A single tryptophan, set on a strand beside a largely helical and highly charged surface, marks the binding site on this nuclear transport factor 2 family protein from Cellvibrio.

Target: MEKLLLIFTLLFVTNTSFASDTQSAPEGSSPSSQTELYNEILRMDTLFFDAFNRRELKTTSSLFAKDLEFYHDKGGFSDYQKNLENSKSMFANNKTLQRELIRESLQVYPIKDYGALQIGEHRFCSLNNGKQDCAIFKFTHIWRKVGEGWQLARVISYDH

Starting minibinder, 92 residues: DEVKVKLTLKDEDGKEVTIKAKARLVDGDDDAIAFSEDDDVDVVLYVSKGKLIAQYIDDDGDAVAQRVKLKIVDDSDKKAAKALKKILKKVK

This is the structural model for those sequences.
Amino acid sequence: MEKLLLIFTLLFVTNTSFASDTQSAPEGSSPSSQTELYNEILRMDTLFFDAFNRRELKTTSSLFAKDLEFYHDKGGFSDYQKNLENSKSMFANNKTLQRELIRESLQVYPIKDYGALQIGEHRFCSLNNGKQDCAIFKFTHIWRKVGEGWQLARVISYDH
Amino acid sequence: DEVKVKLTLKDEDGKEVTIKAKARLVDGDDDAIAFSEDDDVDVVLYVSKGKLIAQYIDDDGDAVAQRVKLKIVDDSDKKAAKALKKILKKVK
Repeated sequence: MEKLLLIFTLLFVTNTSFASDTQSAPEGSSPSSQTELYNEILRMDTLFFDAFNRRELKTTSSLFAKDLEFYHDKGGFSDYQKNLENSKSMFANNKTLQRELIRESLQVYPIKDYGALQIGEHRFCSLNNGKQDCAIFKFTHIWRKVGEGWQLARVISYDH
Repeated sequence: DEVKVKLTLKDEDGKEVTIKAKARLVDGDDDAIAFSEDDDVDVVLYVSKGKLIAQYIDDDGDAVAQRVKLKIVDDSDKKAAKALKKILKKVK
């Protein structure tokens, strides 16, 4: 079960938010295209992790790009197939792990002619011997725009 | 707390195909996730720029996203059906 912890939940929590480094685009002074992109990526994050929290494997799999690259500073690299296997194992073996986006940490930037960069922090909570155990981790996602939809192409999970 | 729906989408040949699905809502917000009852195909539904988008993995294993039409066919869960209708009003 070490691989499950390395993928989504590491107990090495430091609140290392460097929130002073960015101007998120949640304020109404941003151009409407920046607000639209922020809302689209927030929606995709919400859809993905609602399915993750409900253990809906087919749904989460439909949101990954087939050329997925998942980089974890403690768990190493996994491609689409390895990530699918890890997700299947985690969904089967850990019924309590839940993810929550720390909404105020969310930053979204366009990647010209490709998609979007998502930077943020999220909290993972699980029950450990009946006791809730929570940790905050940093992440970076790259979403690729494919036709009318979005695929999660790169996951960078760090500072664990 | 699911709503039964029909989704109208186009197959690879451009022909209209209707899929029966159960839609559930993501917690209180503007989006819905629908699941097919009959085919083991999970469909993510969301509104983007006034378009209702369905995203799923096709038979070739490719992620596909396209515009779809949705019709509510069973509204026995009145709260969920009302919420889904509210989402549909955002579609142009």

All structures here are predicted, and every effect on binding is a computed judgment of the modelled interface, not a measurement. Each variant is built on and compared with the parent, the best design up to that point.

## Variant 1: L45W

Binder L45, on strand 4, only grazes target L47. With tryptophan there, the predicted effect is strongly negative, and no reliable pose emerges. Its neighbors V44 and Y46 face the target, so L45 probably points into the binder, where a large ring may not fit.

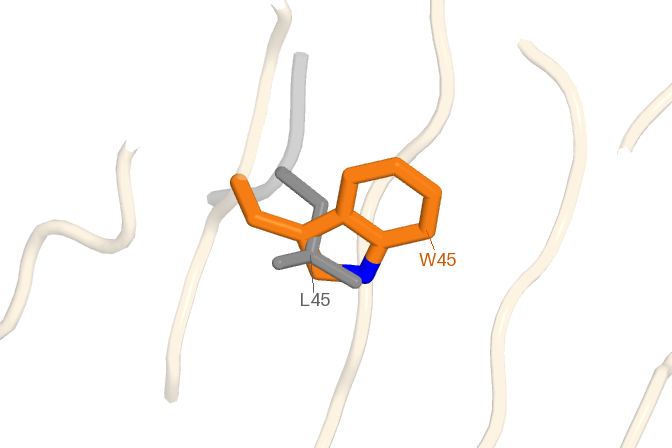
L45W, with no target residue near enough to draw; close-ups show old side chains in gray, new ones in orange and target residues in blue. Only one of the repeated predictions is pictured each time, with dashes for its possible hydrogen bonds; the text goes by what most predictions agree on, which may be fewer bonds.

## Variant 2: D42M+L45A+K51Q

Binder D42, on strand 4, lies against target K58 and hydrogen bonds to T59. Binder L45 grazes target L47, and binder K51, on strand 5, forms a salt bridge with target E148.

The modelled interaction gets weaker. M42 and Q51 only brush their former partners, and A45 has no steady contact. Removing two charges that complement the target is a plausible cause, though neither swap is isolated.

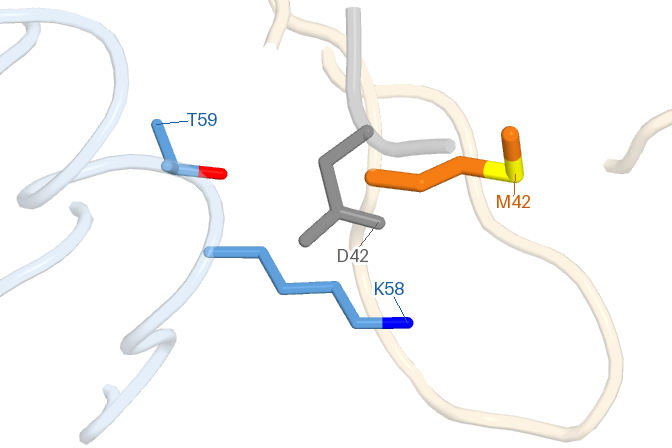
D42M with target K58 and T59.

## Variant 3: A32P

Binder A32, on strand 3, makes marginal contact with target L47. Proline is heavily disfavored by the calculation. The binder adopts a different pose, with P32 making no steady contact. Proline lacks a backbone NH and may distort the strand.

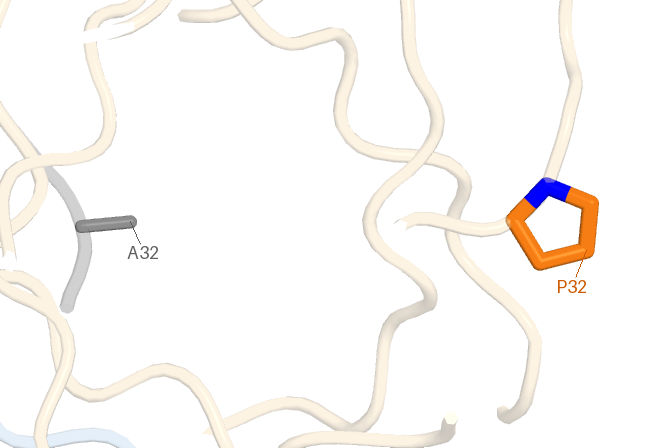
A32P, with the old binder laid onto the new pose and no target residue in range.

## Variant 4: D31L+Q55I+V73L

Binder loop residue D31 forms a salt bridge with target R43. Binder Q55, on strand 5, rests on target L63 and hydrogen bonds to the backbones of S62 and W150, the site's tryptophan. Binder V73, on strand 7, has no steady contact.

The predicted effect is strongly negative, leaving no dependable pose. Leucine and isoleucine cannot supply the polar bonds of the side chains they replace, which may explain the combined result.

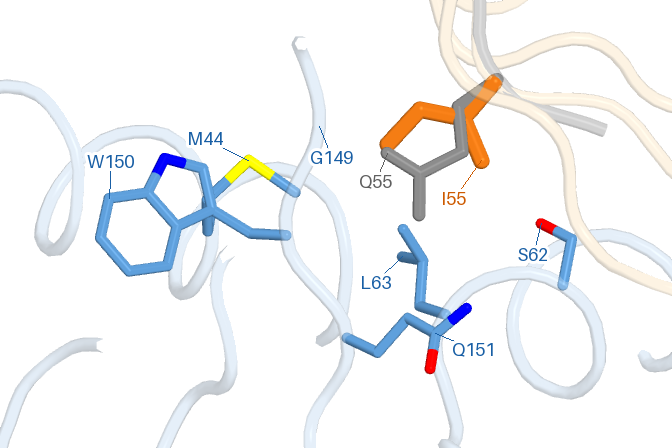
Q55I laid onto the parent's pose, with target M44, S62, L63, G149, W150 and Q151.

## Variant 5: D40W

Binder D40, in a loop, makes a backbone hydrogen bond to target K58. This swap weakens the modelled interaction. W40 finds no steady partner, and binder D42 loses its bond to target T59. A bulky ring probably suits this loop beside a lysine less well than an acid does.

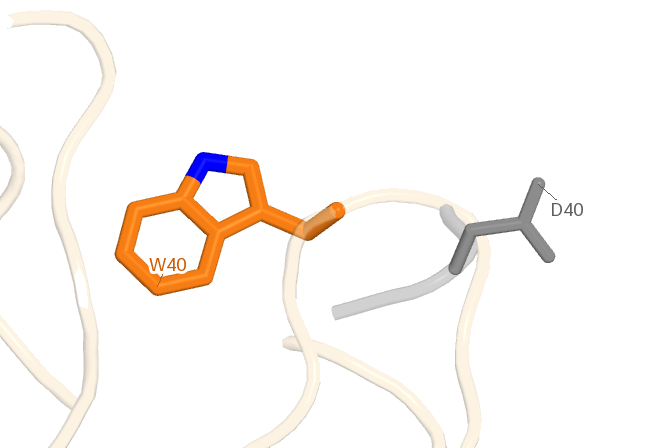
D40W, with the old binder laid onto the new pose and no target residue in range.

## Variant 6: G61Q

Binder G61, on strand 6, has no steady target contact. The predicted effect of glutamine is neutral, so the parent stays. Q61 gains a backbone hydrogen bond to target K66, while binder S48 loses its bond to target E40. The gain and loss may cancel.

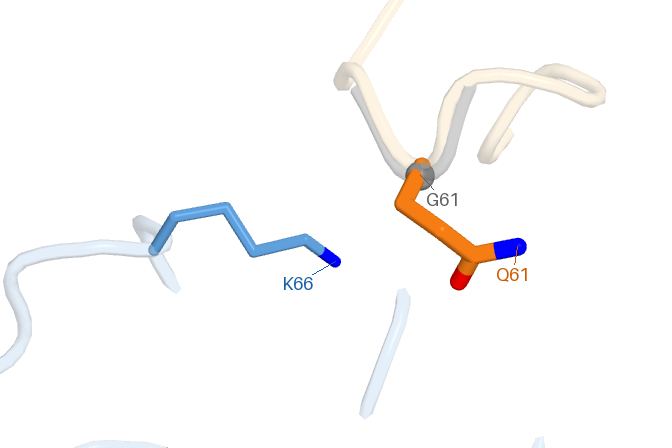
G61Q with target K66.

## Variant 7: D42Y+Y46L+V47E

All three positions lie on binder strand 4. D42 contacts target K58 and T59, Y46 lies across target R43, M44 and L47, and V47 bonds through its backbone to target R43.

The calculation strongly disfavors the set and gives no trustworthy pose. Leucine offers less surface than tyrosine, and the other swaps alter charge along the same strand, so any of them could be responsible.

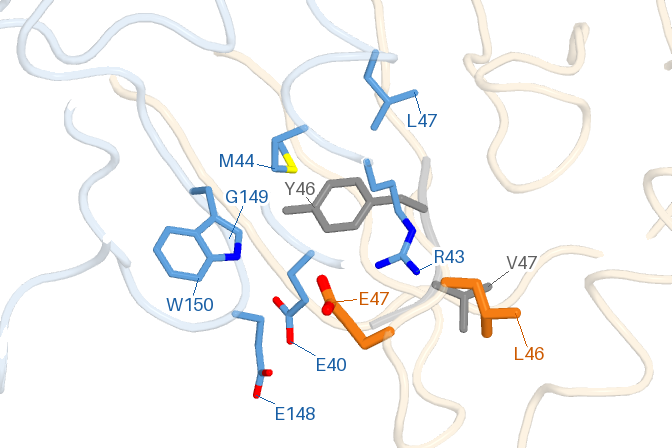
Y46L and V47E laid onto the parent's pose, with target E40, R43, M44, L47, E148, G149 and W150.

## Variant 8: D42N

Binder D42, which contacts target K58 and T59, becomes an amide of nearly the same shape. The predicted effect is negative. N42 still rests on K58 but loses the T59 hydrogen bond, and several other contacts rearrange. With size preserved, the likely lesson is that negative charge matters beside this lysine.

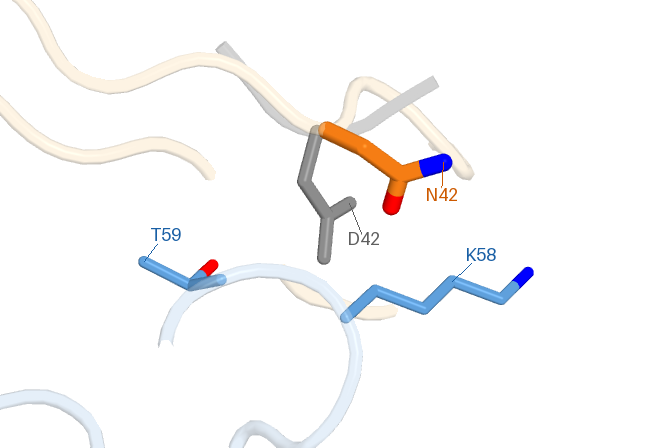
D42N with target K58 and T59.

## Variant 9: R24G

Binder R24, on strand 2, forms salt bridges with target D50 and E56 and lies against R54 despite their like charges. With glycine, the modelled interaction gets much weaker and no convincing pose remains. Arginine's reach to both acids probably outweighs the repulsion, although glycine may also loosen the strand.

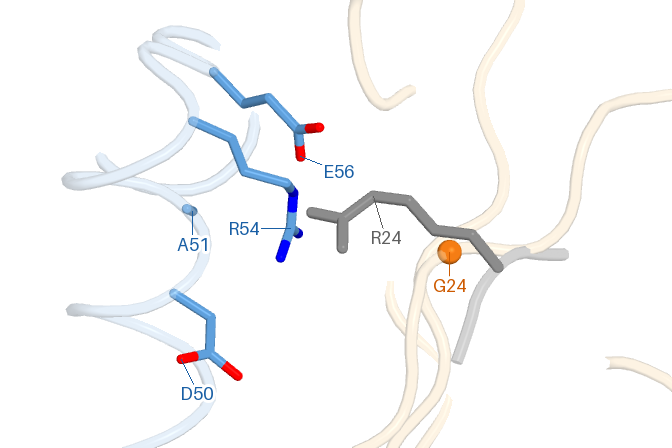
R24G with target D50, A51, R54 and E56.

## Variant 10: D31T+Q55L+I57K

Binder D31 pairs with target R43, and binder Q55 bonds to the target backbone at S62 and W150. Binder I57, also on strand 5, covers target S61 and S62.

Together the swaps have a large negative predicted effect, and the pose becomes uncertain. As in variant 4, the acid and amide are both gone. The new lysine could also be repelled by target K58.

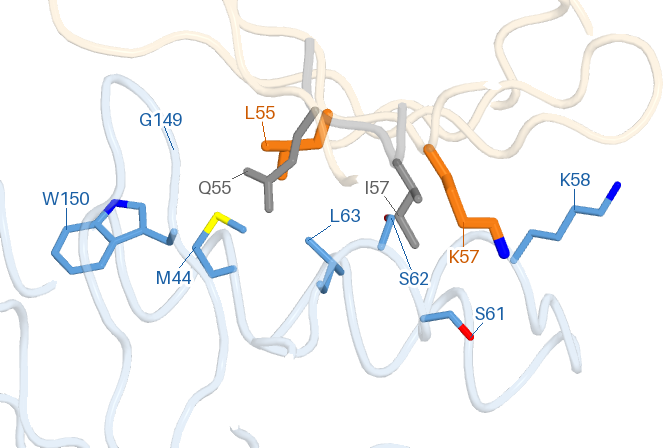
Q55L and I57K laid onto the parent's pose, with target M44, K58, S61, S62, L63, G149 and W150.

## Variant 11: V47Y

Binder V47 holds target R43 through a backbone hydrogen bond. Tyrosine is strongly disfavored by the calculation, which finds no reliable pose. Tyrosine has the same backbone atoms, so the trouble may be bulk that disturbs the seating of strand 4.

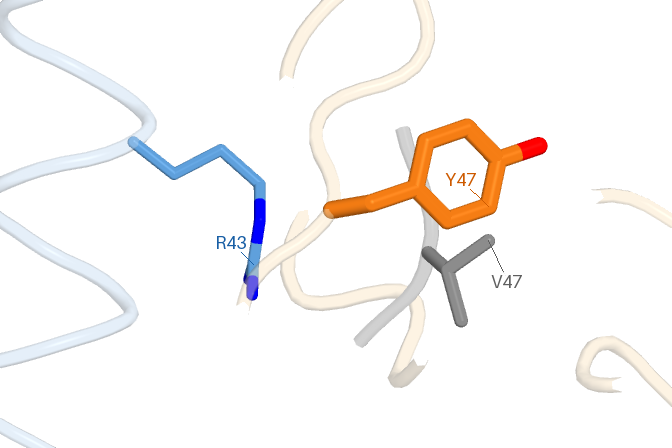
V47Y laid onto the parent's pose, with target R43.

## Variant 12: I33A

Binder I33, on strand 3, just brushes target L47. Trimming it makes the modelled interaction much weaker. A33 has no steady contact, and binder D40 and D42 lose their hydrogen bonds to target K58 and T59. Isoleucine may support the binder's shape from within, since its own contact seems too small to explain the drop.

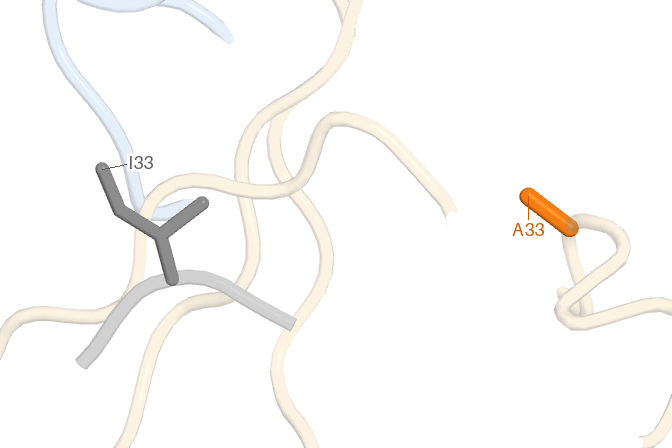
I33A, with the old binder laid onto the new pose and no target residue in range.

## Variant 13: K15N+L45A+A63P

Binder K15, on strand 2, has no steady contact, and binder L45 grazes target L47. Binder A63, on strand 6, lightly touches target S62 and Q151.

The predicted effect is strongly positive, and this variant becomes the parent. P63 nestles against target S62, K66 and Y80 and makes a backbone hydrogen bond to Q151, while N15 and A45 have no steady contacts. Binder D27 and D29 gain salt bridges to target R54 and R43, although binder D40, D42 and S48 lose hydrogen bonds. The proline ring plausibly fills space that alanine leaves open, but the credit belongs to the three swaps together.

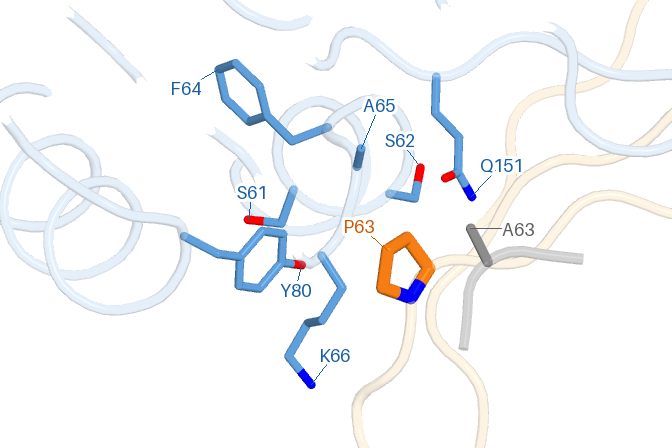
A63P with target S61, S62, F64, A65, K66, Y80 and Q151.

## Variant 14: V43G

Binder V43, on strand 4, has no steady target contact. With glycine, the modelled interaction gets stronger, so the swap is carried forward. G43 only skims target T59, which binder V44 no longer rests on, and binder Q55 gains a backbone hydrogen bond to target S62. The strand may settle differently without the valine, but the contacts give no clear explanation.

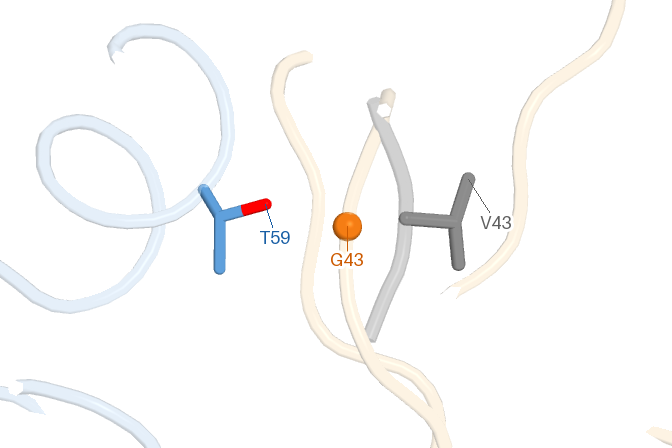
V43G with target T59.

## Variant 15: D31N+S48E+Q55M

Binder D31 pairs with target R43, while binder S48, on strand 4, grazes target E40, R43 and E148. Binder Q55 contacts target S62, L63 and W150.

This combination is heavily disfavored by the calculation. N31 loses the salt bridge, and E48 forms one with R43 but sits close to the like-charged E40. M55 keeps the S62 and L63 contacts without the bond to W150. The lost polar contacts and added repulsion may all contribute.

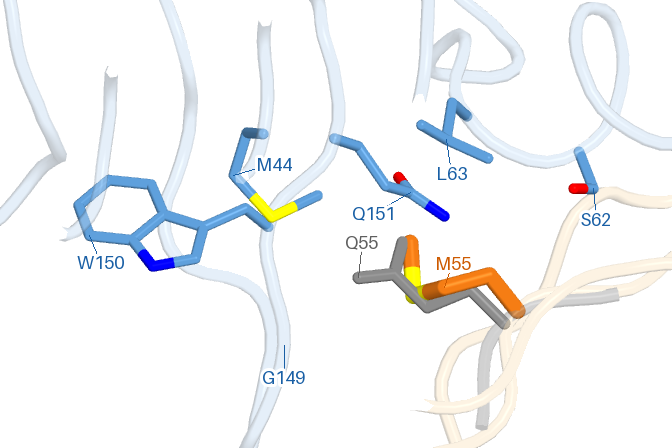
Q55M with target M44, S62, L63, G149, W150 and Q151.

## Variant 16: D40E+Q55V+G61A

Binder D40 now only brushes target K58, and binder G61 skims target K66 and Y80. Binder Q55 bonds to target S62 and W150.

The modelled interaction weakens sharply, with no dependable pose. Valine is the likeliest cause, being short and unable to hydrogen bond through its side chain, though it is not tested alone.

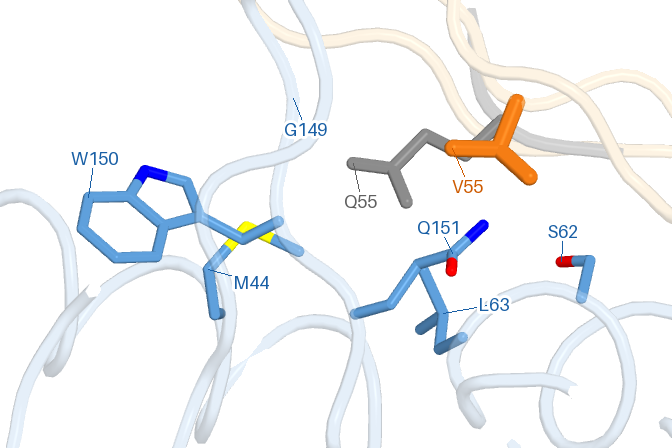
Q55V laid onto the parent's pose, with target M44, S62, L63, G149, W150 and Q151.

## Variant 17: Q55F+G61D+P63Q

Binder Q55 bonds to target S62 and W150, binder G61 skims target K66 and Y80, and binder P63 fits against target S62, K66, Y80 and Q151.

The predicted effect is strongly negative, and no credible pose is found. Two well-connected side chains are replaced at once, which probably undermines this end of the interface.

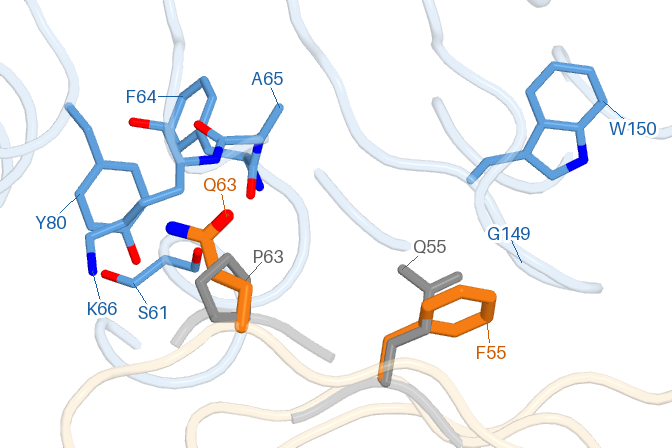
P63Q and Q55F laid onto the parent's pose, with target S61, F64, A65, K66, Y80, G149 and W150.

## Variant 18: D40E+Y56H+A65V

All three binder residues touch the target lightly: D40 at K58, Y56 (strand 5) at S62, and A65 (strand 6) at V146 and G149.

The calculation is essentially indifferent, and the parent stays. E40 forms a salt bridge with target K58, V65 meets target V146 and Q151, and H56 still only brushes target S62. These added contacts bring no net predicted gain, for reasons that are unclear.

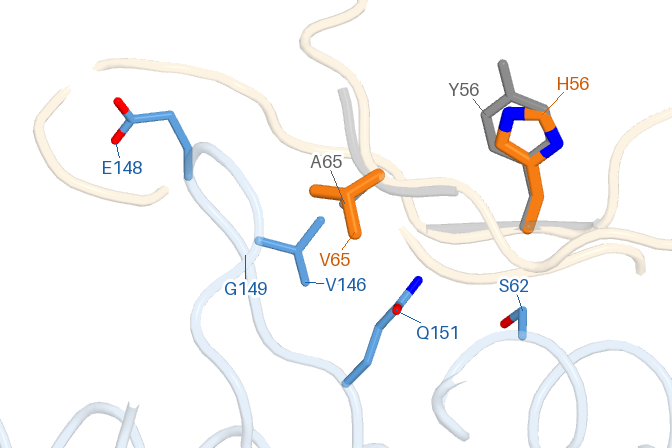
A65V and Y56H with target S62, V146, E148, G149 and Q151.

## What the target wants

The best design is variant 14, which carries K15N+V43G+L45A+A63P. The calculation favors it far above the start and models its interface with confidence.

Final sequence: DEVKVKLTLKDEDGNEVTIKAKARLVDGDDDAIAFSEDDDVDGVAYVSKGKLIAQYIDDDGDPVAQRVKLKIVDDSDKKAAKALKKILKKVK

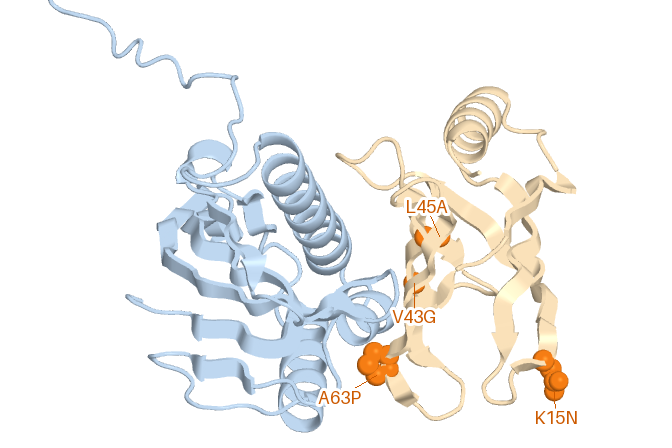
The final complex, with the target pale blue, the binder pale orange and side chains that differ from the start as orange spheres.

The predictions favor a hydrophobic center, with binder V26, V44 and Y46 covering target L47, surrounded by complementary charges. Single swaps support arginine at binder position 24, spanning target D50 and E56, and an acid at 42 beside target K58. The final model also pairs binder D29 and D31 with target R43, and binder K51 with target E148.

Toward the tryptophan, the predictions favor glutamine at binder position 55, bonding to the backbone of target W150, and proline at 63, against target K66 and Y80. Both preferences rest on combined swaps.

On the binder, the calculation disfavors large aromatics at 40, 45 and 47, proline at 32 and trimming I33, yet favors glycine at 43. Residues that hardly touch the target can therefore matter greatly to predicted binding, probably by positioning those that do.